# Designing a minibinder for a RES domain-containing protein

The target is a RES domain-containing protein: MEKKENYSSKLEIQNLEDKIATIFKNSSLPIYPPSTESLRRWQKKEYPSGINFSFGDGRYNALNDAFRVCYMADNAVSALAESFGRQMHISKNVFIDASVIENSRMCLIRSLRPLYFVDIGLLLGMLHITLDISVGDDYTVTQRVMTCLYHLAKDNADGVRYVSRHFPYGYCYAVWELSGEKRFEDAGMMNLAEYADSEYMPANWEYPDITGEELLESVLQFKIVQL

The starting binder is: MSEHRKNLSPEEHRALLRAAIEQAKKLPKRQRKLVLMALEAEGGPEEFDGFTVVHPDGSAFTLINPKNPDDEAIALYNDLVAVAESDDDN

Predicted structure:
């Protein structure tokens, strides 16, 4: 039966934390390991590594700066799509000053122990919450979920996993900081022109690997401009 | 299909163009040159779909162009081109 307006969605997000707590109490949180032990993150060259937990206003950041978060991806194209994704979603034609490439690094991050992540898509489905409530610039629902999960489940999980809405290929992870625990090792920072792998390539790609710069141009369809 | 997900109203489109003009006036010459290259690549006010430019500092300039711009929007687009063409240093 179709609802007249979003009253049901408002009521369900009103009790969101209690519903998550019930799922947790019943040992029913949808928790999964990452698809890889070798994670990727885009970063500016002036950062010492990709392992940088910070406060912020991102979709899966904590409410009221309750804890720091580090965003990672299981593959290079997803890492780039998350970093430039707002631009992709707004317009077909994205022009990038070539100096952005020179200032960019693909960061390789290796896990030092098994990791576990709550699947946000499955959890929202279990809660019967439609994603249109959290569409656009209102991150309130996802930040509440992230904050609730941190307080309930930080002994059982390392953060959340989600599929990028900008390029839904693999998984992205919002990793919450855990005091006094080293979970990650910096495995290098490479210029986008030098970084290459074979995890995602276009169907007609003629070479055995693809560089970070080629992912931007040939997959994400960005136009790199030398001024 | 929801009317809320359609193109901008004429008033919203004109407001975006005015904001883009003011933003472009504040850009350094190098950044305005990239905006100009994007405007020229798109083929004019009636033909371009919109674009984003990513500047060296990671900031972005975005212009959305709904179909069927009115005469005032076309005039504002031409004003934006003039600002982007300016040799003034900022």
């Amino acid at each position: 039966m179709e609802k007249k307006e979003n009253y049901s969605s408002k009521l369900e997000i009103q009790n969101l934390e209690d519903k998550i707590a019930t799922i947790f109490k019943n040992s029913s949180l949808p928790i999964y390991p990452p698809s890889t032990e070798s994670l990727r993150r885009w970063q500016k060259k002036e950062y010492p590594s990709g392992i940088n937990f910070s406060f912020g206003d991102g979709r899966y950041n904590a409410l009221n700066d309750a804890f720091r978060v580090c965003y990672m991806a299981d593959n290079a194209v997803s890492a780039l799509a998350e970093s430039f994704g707002r631009q992709m979603h707004i317009s077909k034609n994205v022009f990038i000053d070539a100096s952005v490439i020179e200032n960019s690094r693909m960061c390789l991050i290796r896990s030092l122990r098994p990791l576990y992540f709550v699947d946000i898509g499955l959890l929202l489905g279990m809660l019967h919450i439609t994603l249109d409530i959290s569409v656009g610039d209102d991150y309130t629902v996802t930040q509440r979920v992230m904050t609730c999960l941190y307080h309930l489940a930080k002994d059982n999980a390392d953060g959340v996993r989600y599929v990028s809405r900008h390029f839904p290929y693999g998984y992205c992870y919002a990793v919450w900081e855990l005091s006094g625990e080293k979970r990650f090792e910096d495995a290098g920072m490479m210029n986008l022109a030098e970084y290459a792998d074979s995890e995602y390539m276009p169907a007609n790609w003629e070479y055995p690997d693809i560089t970070g710069e080629e992912l931007l141009e040939s997959v994400l369809q960005f136009k790199i401009v030398q001024l | 299909m929801s009317e809320h997900r359609k193109n901008l109203s004429p008033e919203e489109h004109r407001a975006l163009l005015r904001a883009a003009i003011e933003q472009a006036k504040k850009l350094p010459k190098r950044q305005r040159k990239l905006v100009l290259m994007a405007l020229e690549a798109e083929g004019g006010p009636e033909e371009f779909d919109g674009f984003t430019v990513v500047h060296p500092d990671g900031s972005a300039f975005t212009l959305i162009n709904p179909k069927n711009p009115d005469d005032e929007a076309i005039a504002l687009y031409n004003d934006l081109v003039a600002v982007a063409e300016s040799d003034d240093d900022n």

All structures and outcomes here come from a structural model, so they are plausible predictions that no experiment has checked.

## The loop after the first strand

Q: What does P56Y do in this binder loop?

A: Predicted affinity is lower than for the starting design, our first reference. Proline rests against target D97, whereas the tyrosine mutant cannot be placed reliably.

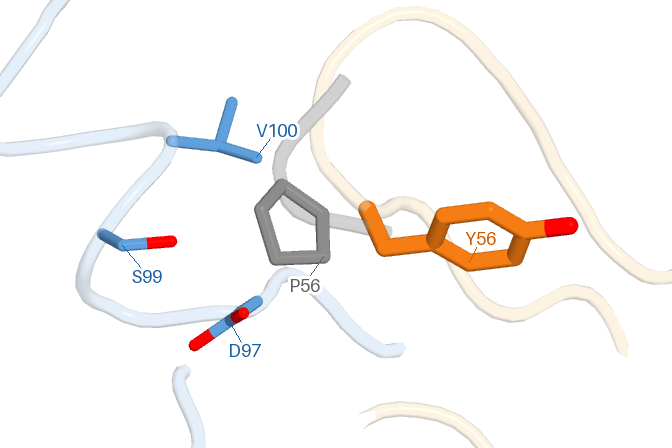
P56Y near target D97, S99 and V100, with the old side chain gray, the new one orange and target residues blue. Throughout, dashed lines are the polar contacts of just the one model drawn; the discussion ignores those that don't recur across predictions.

Q: How does P56W fare?

A: It is predicted to bind far worse. Again, proline's contact with target D97 gives way to an uncertain pose, suggesting that bulky aromatics fit this loop poorly.

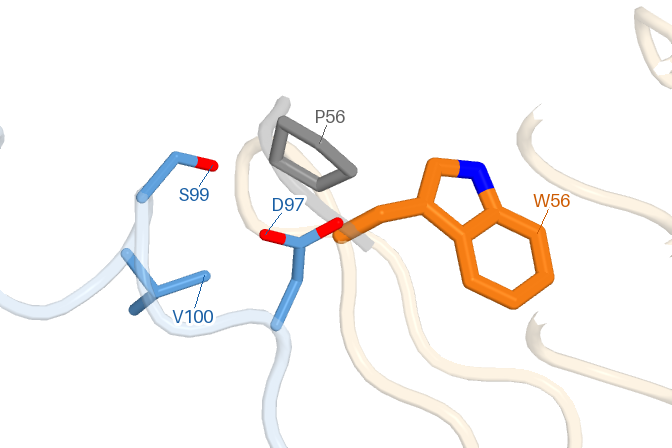
P56W laid onto the reference's pose, near target D97, S99 and V100.

## The second helix and first strand

Q: What follows from E42M in the binder's second helix?

A: Predicted affinity is higher, and this mutant becomes the reference. Methionine gives up glutamate's hydrogen bond to target N93 but lies against both N93 and F95. Binder G50 gains backbone hydrogen bonds to target S91 and N93, while binder T52 loses its bonds to S91. An uncharged side chain may be a better neighbor for the aromatic ring.

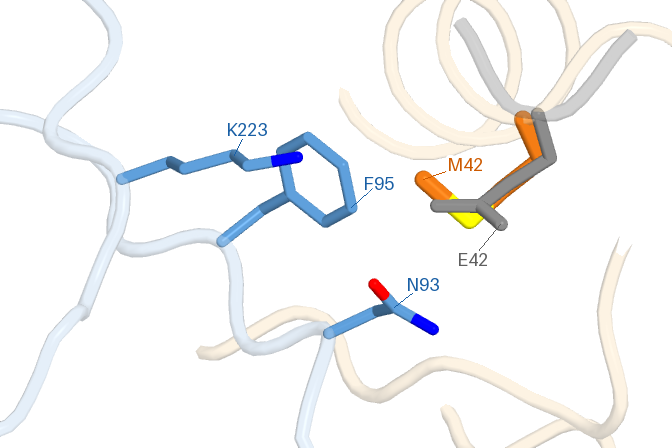
E42M with target N93, F95 and K223.

Q: What about F51A in the binder's first strand?

A: The substitution is computed to be unfavorable. Phenylalanine covers target N93 and F95, while alanine only grazes S91 and N93. Binder M42 also loses its contacts, so the ring may support a shared hydrophobic patch.

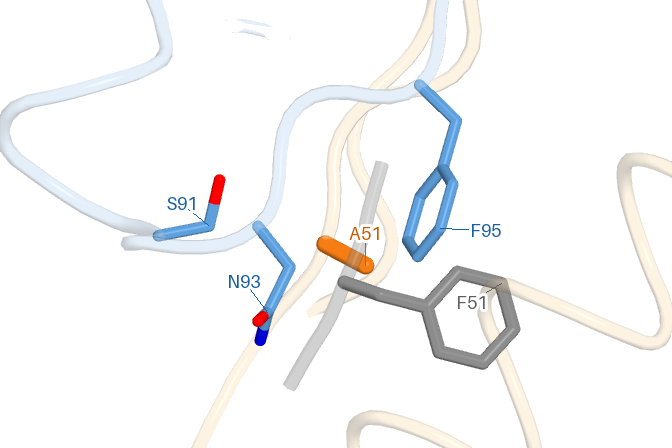
F51A with target S91, N93 and F95.

Q: Further along that strand, what does V54A do?

A: The mutant is predicted to bind worse. Valine touches target Q87 and I96 and pairs its backbone with F95 and D97; alanine keeps only I96 and the bond to F95. A branched side chain probably both fills space and steadies the strand.

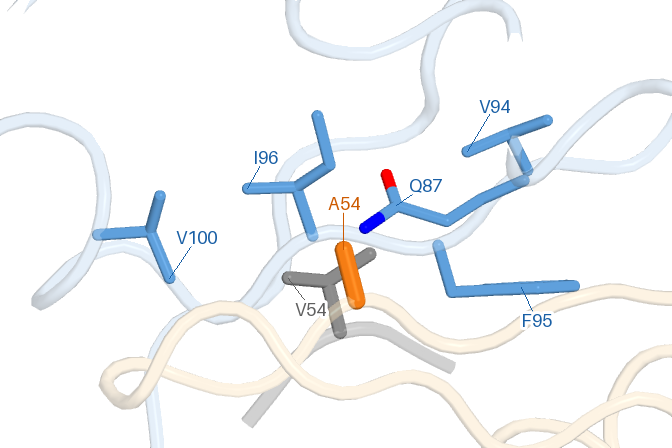
V54A with target Q87, V94, F95, I96 and V100.

Q: What happens with D49A, in the binder loop before the strand?

A: Predicted affinity is lower. Aspartate merely brushes target N93 and alanine makes no lasting contact, so the cause may be indirect: binder M42 loses target N93 and F95, and binder G50 loses its bond to target S91.

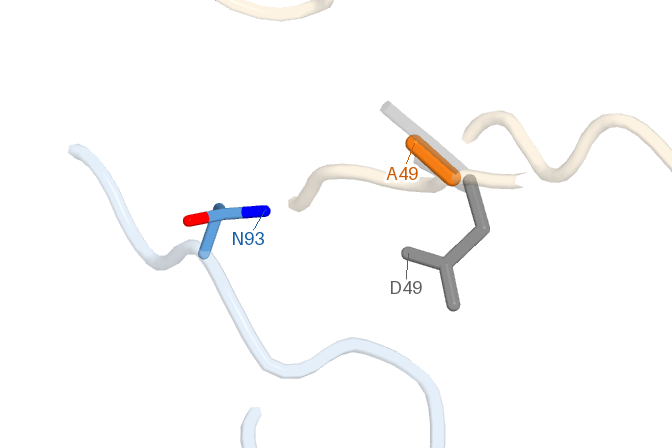
D49A near target N93.

Q: How does G50I, at the start of the binder strand, compare?

A: It is computed to be unfavorable. Isoleucine meets target I90 and S91 and keeps the backbone hydrogen bond to N93, but loses the one to S91. Glycine's flexibility may suit this backbone geometry.

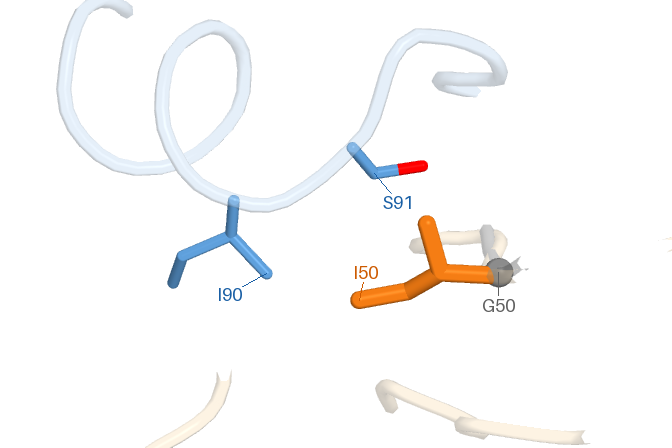
G50I with target I90 and S91.

## The two ends of the first strand

Q: In the binder loop after the strand, what does P56D do?

A: This mutant is predicted to bind better and becomes the reference. The contacts do not explain why: where proline touched target D97, aspartate brings a like charge close to it, which would normally repel.

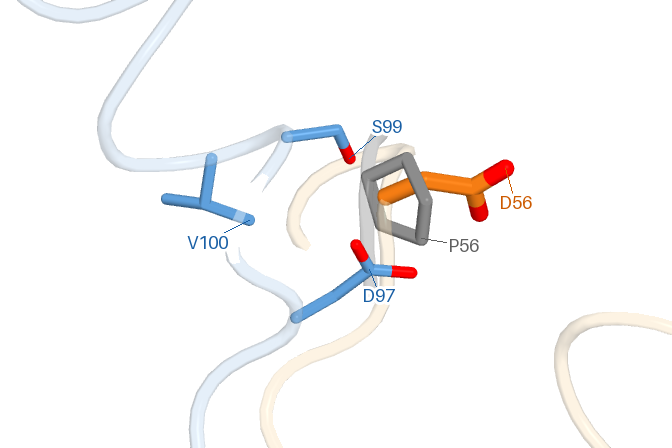
P56D with target D97, S99 and V100.

Q: And F51D, near the strand's other end?

A: Predicted affinity is much lower. Aspartate still touches target N93 and F95, even adding a hydrogen bond to N93. However, binder M42 loses both residues and binder G50 loses its bond to N93. A charge is probably costly in this hydrophobic patch.

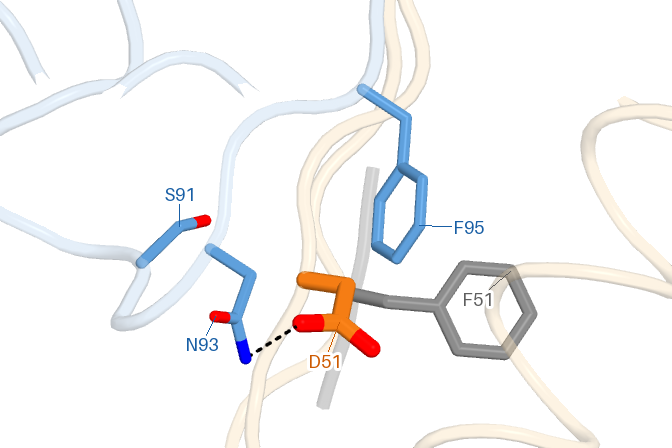
F51D with target S91, N93 and F95.

Q: What does F51L do at the same position?

A: Predicted affinity is about unchanged, and the reference keeps phenylalanine. Leucine trades the ring's contacts with target N93 and F95 for a backbone hydrogen bond to S91. Taken with alanine and aspartate, this suggests that hydrophobic bulk matters more than aromaticity.

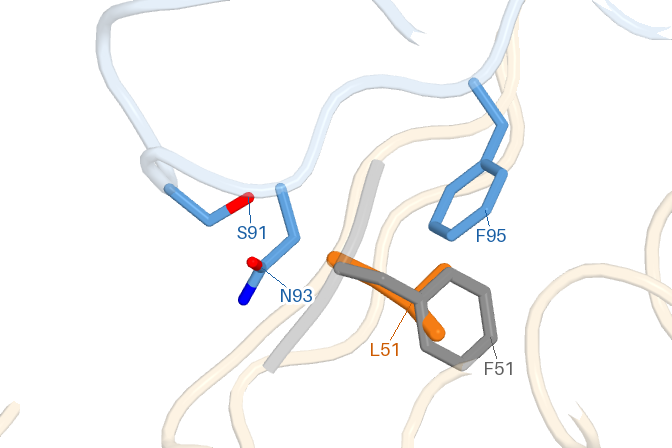
F51L with target S91, N93 and F95.

## Across the helix and both strands

Q: What is the effect of M42N in the binder's second helix?

A: It is computed to be roughly neutral, and methionine stays. Asparagine only skims target N93 and loses F95. The earlier gain from E42M may therefore owe more to removing glutamate than to methionine's contacts.

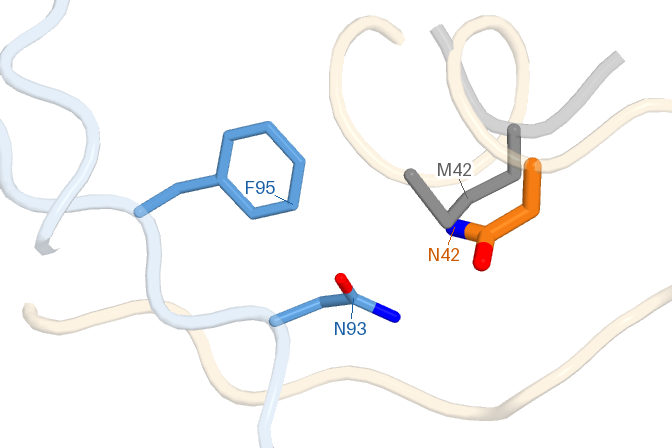
M42N with target N93 and F95.

Q: What if the binder takes L34M, A38M and M42V in that helix, plus F51Y in the first strand?

A: The mutant is predicted to bind far worse. Binder M34 keeps target D97 but exchanges V225 for L227, and binder V42 loses steady contact with the target. Binder M38 and Y51 keep their predecessors' partners, including target F95. Crowding around that ring is possible, but no single substitution can be blamed.

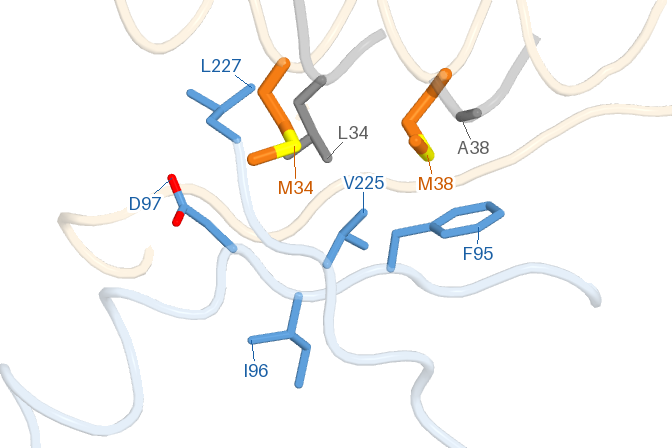
L34M and A38M with target F95, I96, D97, V225 and L227.

Q: How does the binder fare with M37I in the helix, V54I and H55F in the first strand, and T62D in the second?

A: The combination is computed to be favorable and becomes the reference. Binder I54 keeps valine's contacts and also reaches target F84 and V94. Binder I37 retains target V225 but loses L227. Like the residues they replace, binder F55 hardly reaches target D97 and V100, and binder D62 lies against target I90.

Elsewhere, binder R30 gains a hydrogen bond to target S99, and binder D56 settles against target S99 and V100. Fuller hydrophobic packing by I54 is a plausible contributor, although no mutant isolates it.

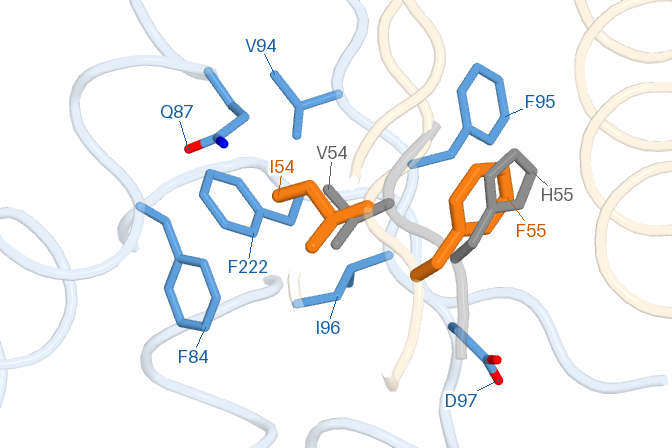
V54I and H55F with target F84, Q87, V94, F95, I96, D97 and F222.

Q: What about L34V and A38F in the binder's helix, with D56Q in the loop and A60T in the second strand?

A: Predicted affinity is much lower. Binder V34 keeps target L227 but loses D97 and V225, while binder F38 touches target L227 as well as F95. Binder Q56 keeps target S99 but loses V100, and binder position 60 still only grazes target Q87.

Binder R30 also loses its salt bridge to target D97, its hydrogen bond to S99 and its contact with L227. The helix may be seated differently, but the substitutions' effects cannot be separated.

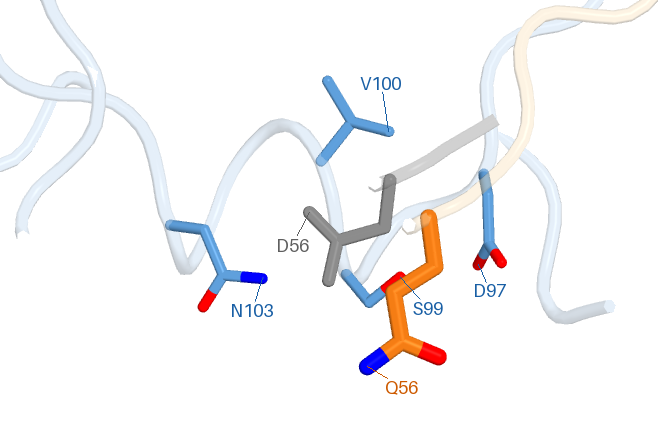
D56Q with target D97, S99, V100 and N103.

Q: What does I37V do in the binder's helix?

A: The mutant is predicted to bind about equally well, and the reference keeps isoleucine. Both side chains reach target V225, so the extra carbon seems dispensable. The hydrogen bond to target S99 passes from binder R30 to binder D56.

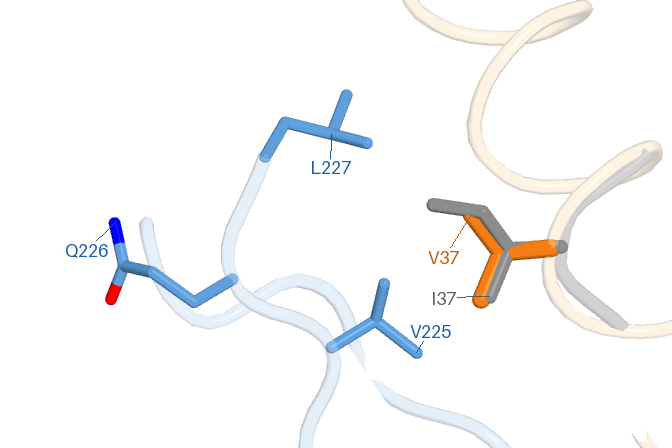
I37V with target V225, Q226 and L227.

## The whole interface

The best design carries M37I, E42M, V54I, H55F, P56D and T62D, and its predicted affinity is much higher than the starting binder's: MSEHRKNLSPEEHRALLRAAIEQAKKLPKRQRKLVLIALEAMGGPEEFDGFTVIFDDGSAFDLINPKNPDDEAIALYNDLVAVAESDDDN

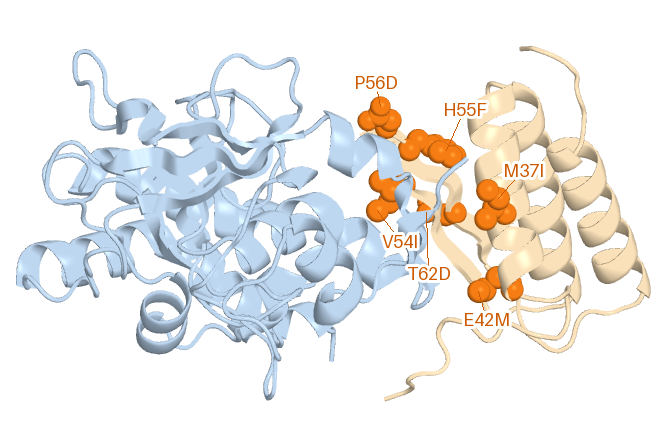
The final complex, with the target pale blue, the binder pale orange and side chains that differ from the start as orange spheres.

The predictions favor a binder strand whose backbone, at T52 and I54, pairs with target N93, F95 and D97. Along that binder strand, they prefer glycine to isoleucine at 50, a sizeable hydrophobic residue such as phenylalanine or leucine at 51, and a branched hydrophobic one at 54.

In the favored binder helix, A38 and A41 lie against target F95, L34 and I37 meet target V225, and R30 forms a salt bridge with target D97. Binder position 37 accepts isoleucine or valine, and 42 accepts uncharged methionine or asparagine. Aspartate is favored in the binder loops at 49 and 56, though direct contacts explain neither preference.

The predictions argue against giving the binder large aromatics at 56, alanine at 49, 51 or 54, or negative charge at 42 or 51. Both combinations that enlarge binder A38 while replacing L34 are computed to be strongly unfavorable, so keeping that pair is the cautious choice.